# Nanobody design against a Shewanella DUF469 protein

The target is a DUF469 family protein from Shewanella. Its binding site combines a strand surface rich in small and nonpolar residues with charged neighbours, nearby loops and the C-terminal tail.

Target sequence: MAQYYACKKSLIVTFRRKVMKLDKIDNKSKRLRKKLYLGEFAVFGFQLQCQLSCTTDSQYDAFTDELFVFLEAQQLCTVCGASKGRCDAIVLPEARYGAPEASAIAALKTWLENHSMVSEPMLGELQDLTYDEFEVV

Starting nanobody: QVQLQESGGGLVQAGGSLRLSCAASGTLDSSDNIGWYRQAPGKQREWVAGIYLFGLTRYADFVKGRFTISRDNAKNTVFLQMNSLKPEDTAVYYCNRLLFLSKEAGEPWGKGTQVTVSS

Folding the sequences together gives this model.
Amino acid sequence: MAQYYACKKSLIVTFRRKVMKLDKIDNKSKRLRKKLYLGEFAVFGFQLQCQLSCTTDSQYDAFTDELFVFLEAQQLCTVCGASKGRCDAIVLPEARYGAPEASAIAALKTWLENHSMVSEPMLGELQDLTYDEFEVV
Amino acid sequence: QVQLQESGGGLVQAGGSLRLSCAASGTLDSSDNIGWYRQAPGKQREWVAGIYLFGLTRYADFVKGRFTISRDNAKNTVFLQMNSLKPEDTAVYYCNRLLFLSKEAGEPWGKGTQVTVSS
Repeated sequence: MAQYYACKKSLIVTFRRKVMKLDKIDNKSKRLRKKLYLGEFAVFGFQLQCQLSCTTDSQYDAFTDELFVFLEAQQLCTVCGASKGRCDAIVLPEARYGAPEASAIAALKTWLENHSMVSEPMLGELQDLTYDEFEVV
Repeated sequence: QVQLQESGGGLVQAGGSLRLSCAASGTLDSSDNIGWYRQAPGKQREWVAGIYLFGLTRYADFVKGRFTISRDNAKNTVFLQMNSLKPEDTAVYYCNRLLFLSKEAGEPWGKGTQVTVSS
């Protein structure tokens, strides 16, 4: 069965609109820019992919719990799926706006590289979570 | 666990349209990745379309703009609108949870809904 995990902060409800052209941002009020995640109110995240040596549901649950704890310490959160020997995720700030800090991204990379159940960790480029397209594999 | 059930199939002439429904037994949210697959007799099950977080949609190349996947959270249902149907679209259509941002489906599969397109 496919398993989906999300941290307590959900940005998914707020990112339903993906068609607004960014070139019209100068004509929007501050309130509208906040609502539409435009300009200084953009939110950025990145895709994370890795292989997992997990074989049981409780091992997947343990991995995702550990990941959530680590991310929270870095003021990050995630929406992820962990099953069938892999983890696919989007990592994003706990804050409503902004981007993950470079130091937090580096710390996550190191944490994944040192995790006994993880192999082949790949972190994607930062992407605008509202207006950029994500890879589907 | 949310269970998914397919409906809306039937017999239709080439060029016609059908709308398939994938009804969930519980609440779907925008983080649920839901996809449609199809299987014709003697063929492998193949991915048709997926709807992902942030309203992202993806389609198999053979769709060529003829099908539209959508989600109605108030009805806990994902739809596949199928237009300009061709005889080669004849298959049993299934919906399923997708792995996160993936074309790969989970288990188990439902019974599906039969679509038959006559020439």

Numbering is sequential along each chain, with no antibody scheme. Initially, the binder's CDR3 lies across the target strands carrying V79 and I90, while CDR2 reaches target F15 and the tail around F134. All structures and binding effects here come from computed models, and none is measured.

## Round 1: S30L, L101W, E107R

With S30L in CDR1 and L101W and E107R in CDR3, predicted binding goes down sharply. Binder L101 originally rests against target I90 and forms a backbone hydrogen bond with target V137, whereas binder S30 and E107 are peripheral. Tryptophan may be too bulky here, but the variant has no reliable pose to confirm this. The starting nanobody remains the working design.

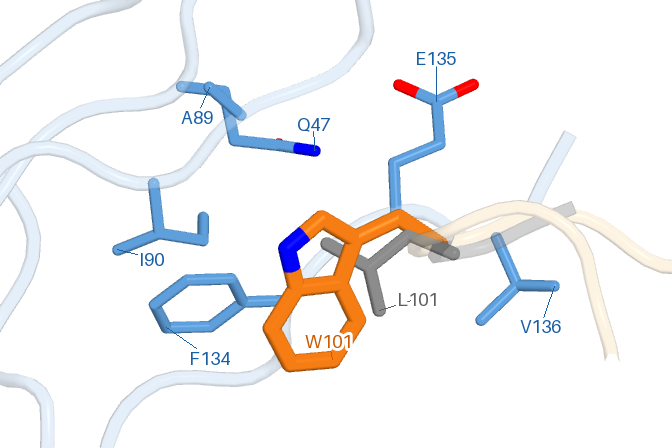
L101W is shown near target Q47, I90 and V136, with the old side chain gray, the new one orange and target residues blue. The close-ups each come from a single predicted structure, whose polar contacts are dashed; a bond that most other predictions lack is treated as absent in the text.

## Round 2: L101F, K103P

The CDR3 pair L101F and K103P is predicted to weaken binding greatly. Both original residues hydrogen-bond through their backbones to target V137. Proline lacks an amide hydrogen and restricts the loop, so it could disrupt this pairing, while phenylalanine may crowd target I90. No dependable pose emerges, and neither substitution is kept.

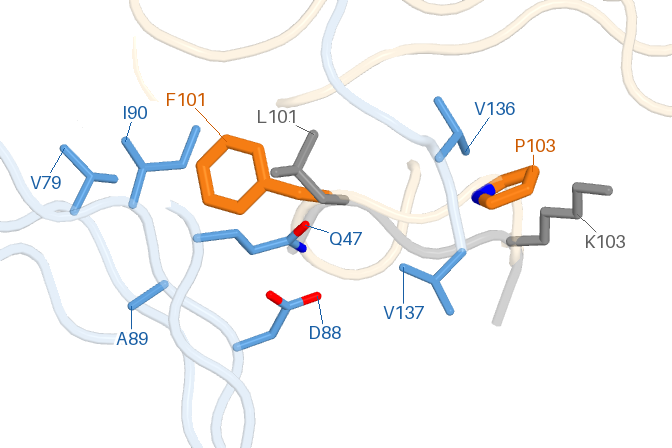
L101F and K103P appear with target I90, V136 and V137.

## Round 3: Y52F, L56F, G106Y

Modelling Y52F and L56F in CDR2 with G106Y in CDR3 suggests better binding to the target. Binder F52 still meets target V136, so that contact seems not to need the hydroxyl. Binder F56 settles against target E133, F134 and V136, which leucine only grazed, and binder Y106 reaches target A2 where glycine merely brushed target K84.

The added surface plausibly outweighs the contacts lost elsewhere, between binder N33 and L98 and target Y4, and between binder R58 and target V136. All three substitutions enter the working design.

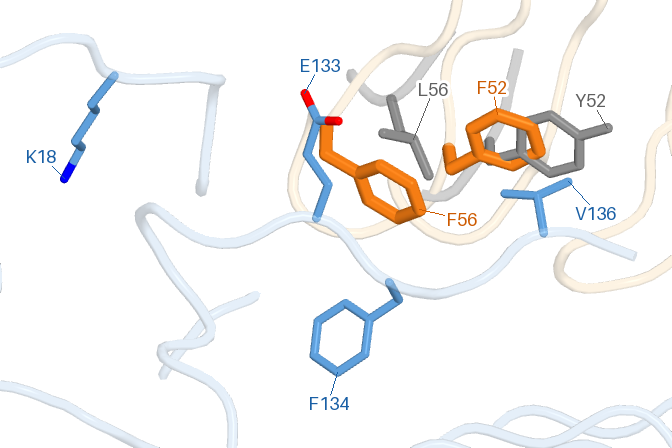
L56F and Y52F are drawn beside target K18, E133, F134 and V136.

## Round 4: F52L, F54N

When F52L and F54N go into CDR2, predicted affinity falls steeply. In the working design, binder F54 sits among target I12, F15, I90 and F134, and binder F52 touches target V136. Small, polar asparagine probably suits that greasy patch poorly, although the variant cannot be placed reliably and F52L may contribute. Both are dropped.

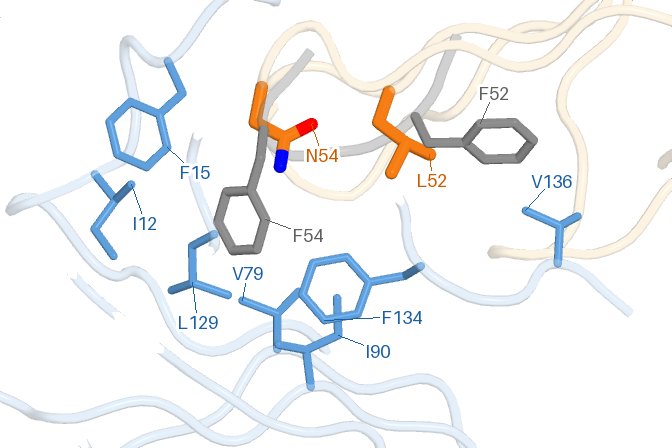
F54N and F52L are overlaid on the earlier pose near target F15, I90, F134 and V136.

## Round 5: G55I, F56L, K103R

With G55I and F56L in CDR2 and K103R in CDR3, computed binding goes down substantially. The binder shifts: I55 presses on target F15 and R16, which glycine only skirted, and position 56 leaves the target's tail for F15. Binder R103 preserves the backbone bond to target V137, but binder F100 loses target G81. Bulk at position 55 may push the loop out of place. The working design stands.

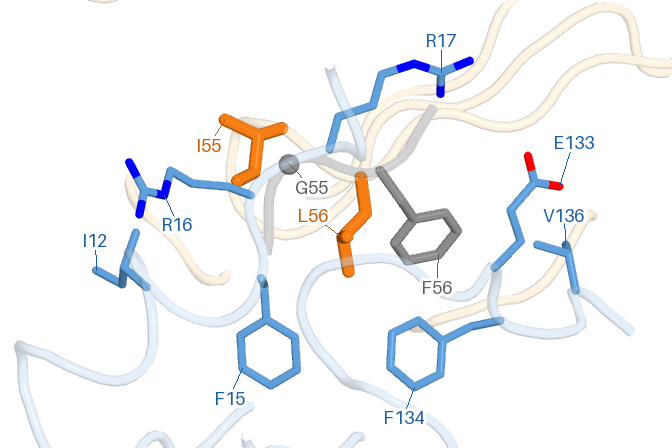
F56L and G55I are shown with target F15, R16, E133 and F134.

## Round 6: F56Y, S102D, K103R

Together, F56Y, S102D and K103R are expected to weaken binding severely. Binder F56 lies along the target's tail, S102 lightly touches it, and K103 bonds to its backbone. Aspartate at 102 could be repelled by nearby target D88, but without a credible pose the cause stays open. None is retained.

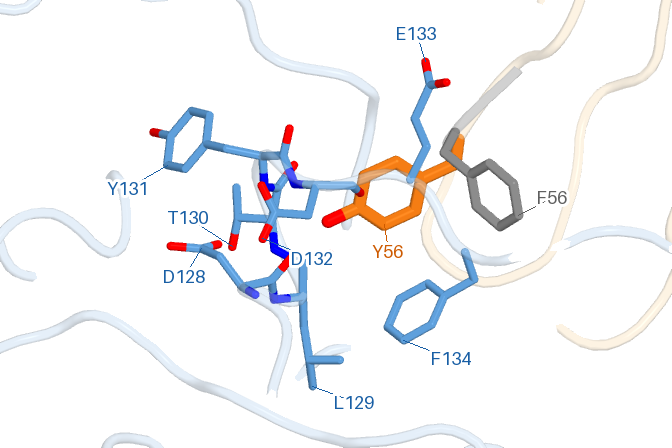
F56Y is superimposed on the earlier pose near target L129, E133 and F134.

## Round 7: F100M, S102R

Scoring the CDR3 substitutions F100M and S102R suggests stronger binding. Where serine only skimmed the tail, binder R102 forms a salt bridge with target D88 and lies against target R86 and V137. The bridge may compensate for bringing two arginines close together.

Flexible, nonpolar M100 keeps the ring's target contacts except A89. Binder R58 also gains packing with target E133, and binder L101 with target Q47. Both substitutions are carried forward, their separate effects unresolved.

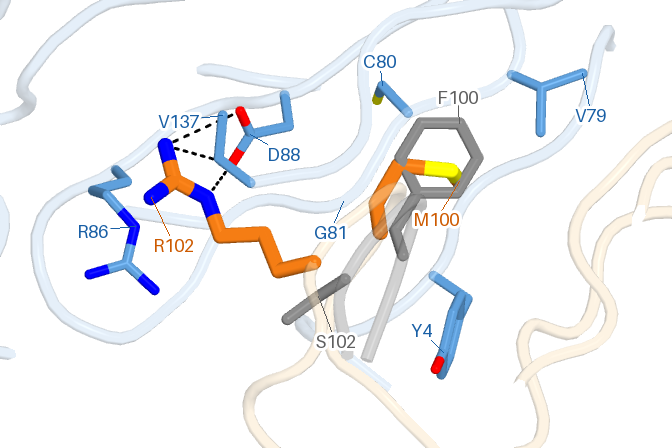
F100M and S102R appear among target Y4, V79, G81, R86 and D88.

## Round 8: L53V, F56L, M100F

When L53V and F56L go into CDR2 and M100F into CDR3, modelled affinity rises. The restored binder F100 covers target Y4, V79, C80, G81 and D88 and adds A89 and I90. A flat ring plausibly fits well over a strand where glycine leaves room.

The CDR2 side chains shrink: binder V53 draws back from target V79 and I90, while binder L56 keeps target R17 and F134 but releases V136. The packing just gained by binder R58 and L101 disappears. The contacts do not show why the smaller residues would help, but the whole set joins the working design.

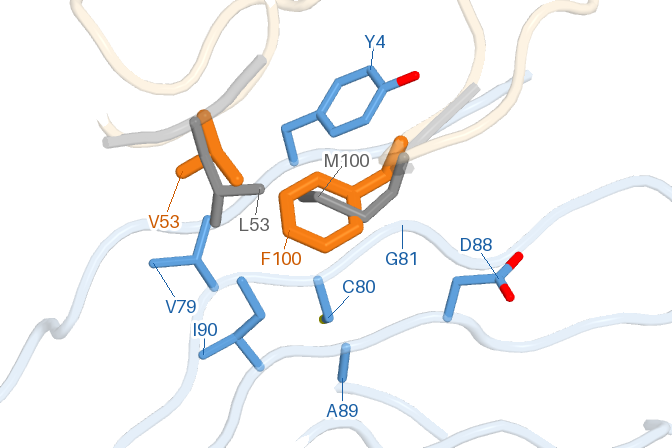
M100F and L53V are drawn with target Y4, V79, G81, A89 and I90.

## Round 9: F54D, F100H

For F54D with F100H, predicted binding drops sharply. Binder F54 now nestles against target I90, L129 and F134 and shares a backbone hydrogen bond with target R17, while binder F100 covers the strands. Burying charged or polar replacements in these places is probably costly. The variant finds no convincing pose and is set aside.

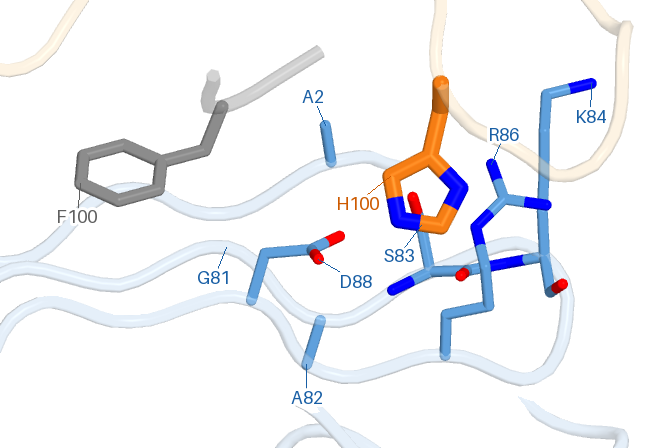
F100H is laid onto the earlier pose near target G81, S83, R86 and D88.

## Round 10: L98M, F100Y

L98M and F100Y, both in CDR3, weaken computed binding considerably. Neither leucine nor methionine at 98 consistently contacts the target. Binder Y100 stays on the strands but loses target Y4 and I90. Binder F54 also trades target I90 and F134 for L11 and I12, while binder R58 gains packing with target E133. The extra hydroxyl may fit poorly, though an indirect effect of M98 is possible. Neither is kept.

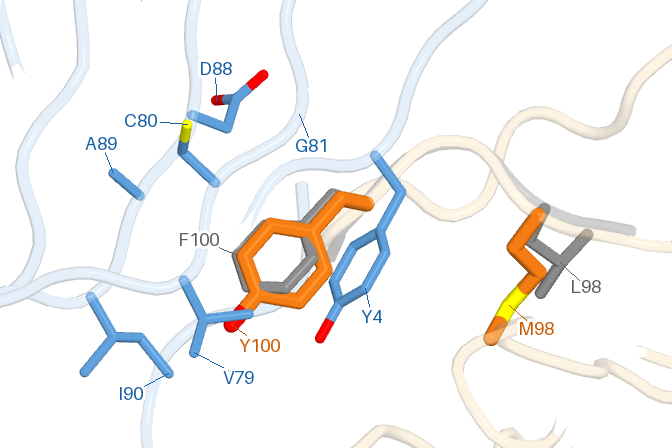
F100Y and L98M are shown beside target Y4, V79, D88 and I90.

## Round 11: G55A, L98R

Evaluating G55A in CDR2 with L98R in CDR3 predicts much poorer binding. Binder G55 only grazes target R17, and binder L98 has no stable partner, so direct contacts do not explain the result. The variant lacks a trustworthy pose, and altered loop shape is one possible cause. The working design is unchanged.

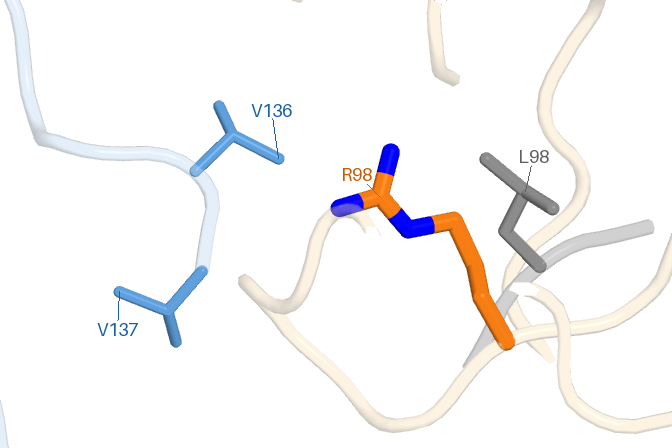
L98R appears with target V136 and V137.

## Round 12: V53I, L101G, R102V

When the binder takes V53I, L101G and R102V, expected affinity falls a long way. Glycine removes the CDR3 side chain that meets target I90 and may loosen the backbone paired with target V137. Valine at 102 cannot form the salt bridge to target D88, while binder V53 has little contact to lose. These explanations are tentative without a reliable pose, and the set is discarded.

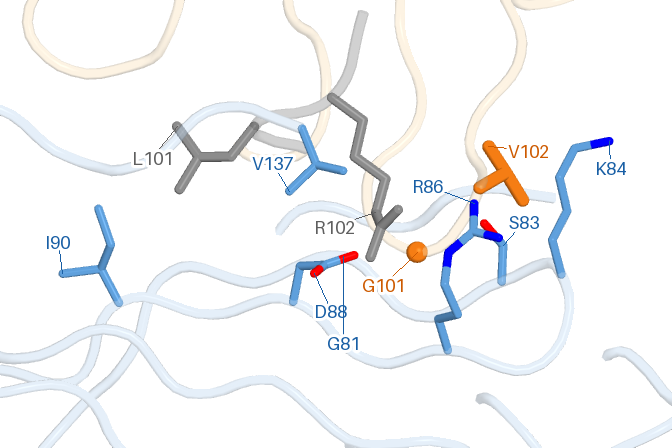
R102V and L101G are overlaid on the earlier pose near target R86, D88, I90 and V137.

## Round 13: R102S, K103R, Y106L

With R102S, K103R and Y106L in CDR3, modelled binding goes down steeply. Binder S102 gives up the bridge to target D88. Binder R103 keeps target V136 and adds a backbone bond to V137, and position 106 moves from target A2 to K84. The pose shifts too, separating binder F54 from target I90 and F134, and binder L56 from target R17. These losses apparently outweigh the gains, and nothing carries forward.

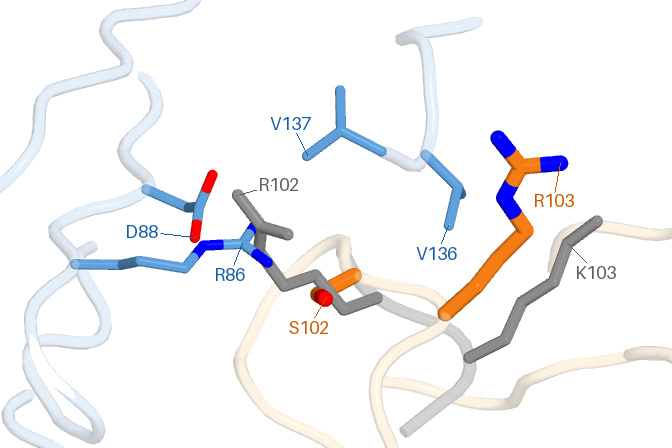
R102S and K103R are drawn with target R86, D88, V136 and V137.

## Round 14: S30G, F52Q, F54D

S30G in CDR1 with F52Q and F54D in CDR2 is predicted to weaken binding greatly. Binder S30 has no lasting contact, but the two rings cover target V136 and the patch formed by I90, L129 and F134. Glutamine and aspartate would probably forfeit that hydrophobic burial. No clear pose emerges, and the working design stays.

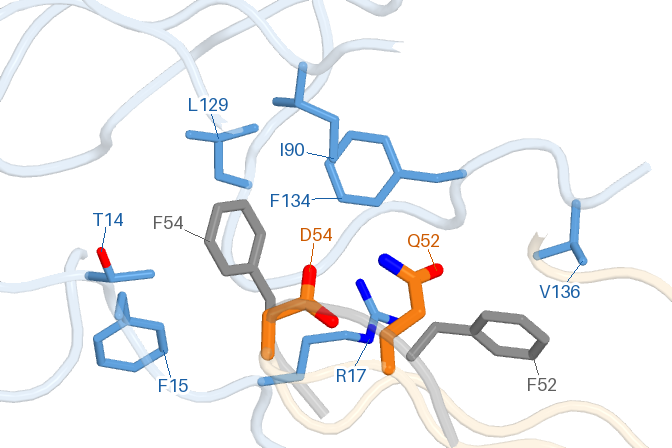
F54D and F52Q are superimposed on the earlier pose beside target I90, L129, F134 and V136.

## Round 15: S30D, F54N, R58M

Modelling S30D, F54N and R58M suggests far poorer binding. In CDR2, binder R58 forms a salt bridge with target E133 and a hydrogen bond to the backbone of target F134, and methionine can supply neither. The binder's F54 ring is removed as well, so either loss could matter, while position 30 has no regular contact to lose. The variant has no dependable pose and is dropped.

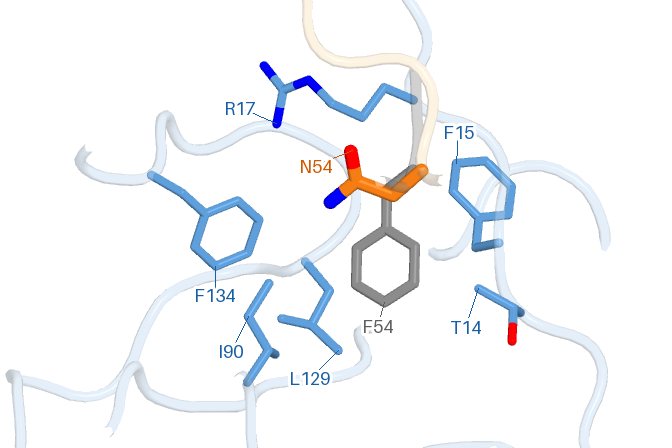
F54N is laid onto the earlier pose near target R17, I90, L129 and F134.

## Round 16: F54M, L99F, E104I

When F54M goes into CDR2 and L99F and E104I into CDR3, predicted affinity falls heavily. Binder L99 leans on target K84, and binder E104 forms salt bridges with target K84 and R86. Isoleucine cannot pair with those charges, and methionine may not replace the ring at 54. With no credible pose, the effects cannot be separated. None is adopted.

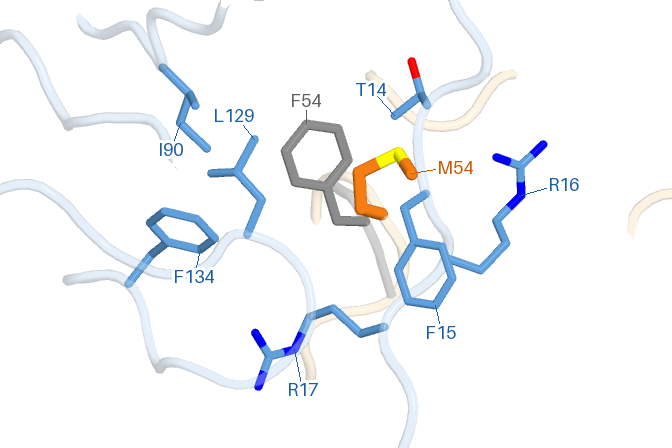
F54M is overlaid on the earlier pose among target F15, R17, L129 and F134.

## Round 17: V53L, R102S, E104V

With V53L in CDR2 and R102S and E104V in CDR3, computed binding goes down sharply. Binder L53 reaches target V79, and binder S102 hydrogen-bonds to target R86 while touching V137. However, the salt bridges from 102 and 104 vanish, binder V104 only brushes target K84, and binder L56 loses target R17. Lost charge pairing is the likeliest explanation, and the working design is retained.

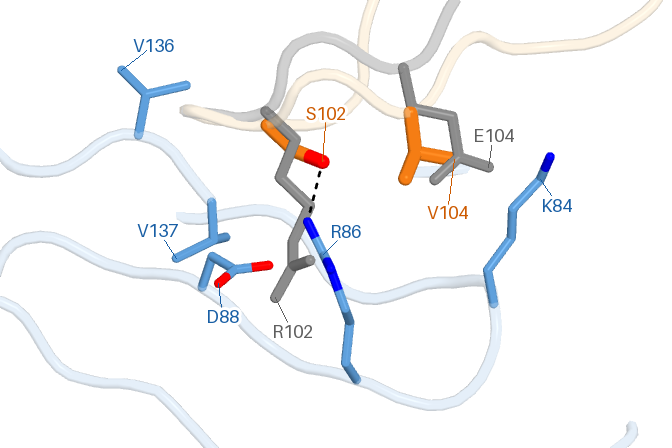
R102S and E104V are shown with target K84, R86, D88 and V137.

## The best design

The round 8 design is best overall, with predicted binding far better than the start. It carries Y52F, L53V, S102R and G106Y, with positions 56 and 100 back at their original residues, and its interface is modelled with confidence.

Final sequence: QVQLQESGGGLVQAGGSLRLSCAASGTLDSSDNIGWYRQAPGKQREWVAGIFVFGLTRYADFVKGRFTISRDNAKNTVFLQMNSLKPEDTAVYYCNRLLFLRKEAYEPWGKGTQVTVSS

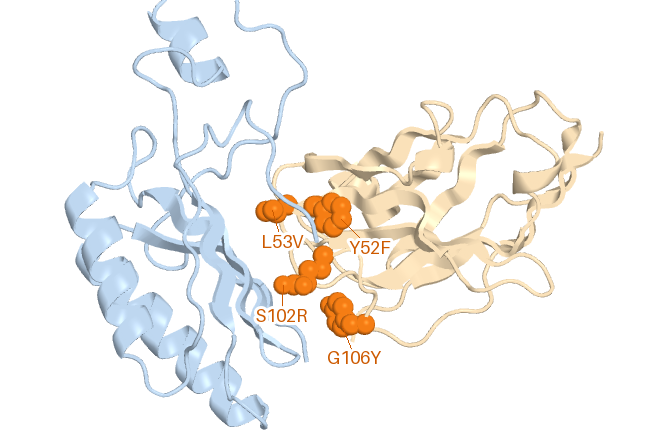
The whole final complex shows the target in pale blue and the binder in pale orange, with side chains that differ from the start as orange spheres.

## What this target wants from a binder

The predictions favor two phenylalanine anchors: binder F100 over the target strands around G81, and binder F54 against target I90, L129 and F134. Binder L101 adds an aliphatic contact with target I90 and backbone pairing with V137, while binder F52, L56 and Y106 supply surrounding packing.

They also favor matched charges, with binder R58 facing target E133, binder R102 facing target D88, and binder E104 facing target K84 and R86.

Because substitutions always come in groups, the cautions apply to combinations. Predicted binding suffers in sets that replace binder F54 or G55, put histidine or tyrosine at 100, make 101 aromatic or glycine, alter L98 or K103, or remove the salt-bridging side chains.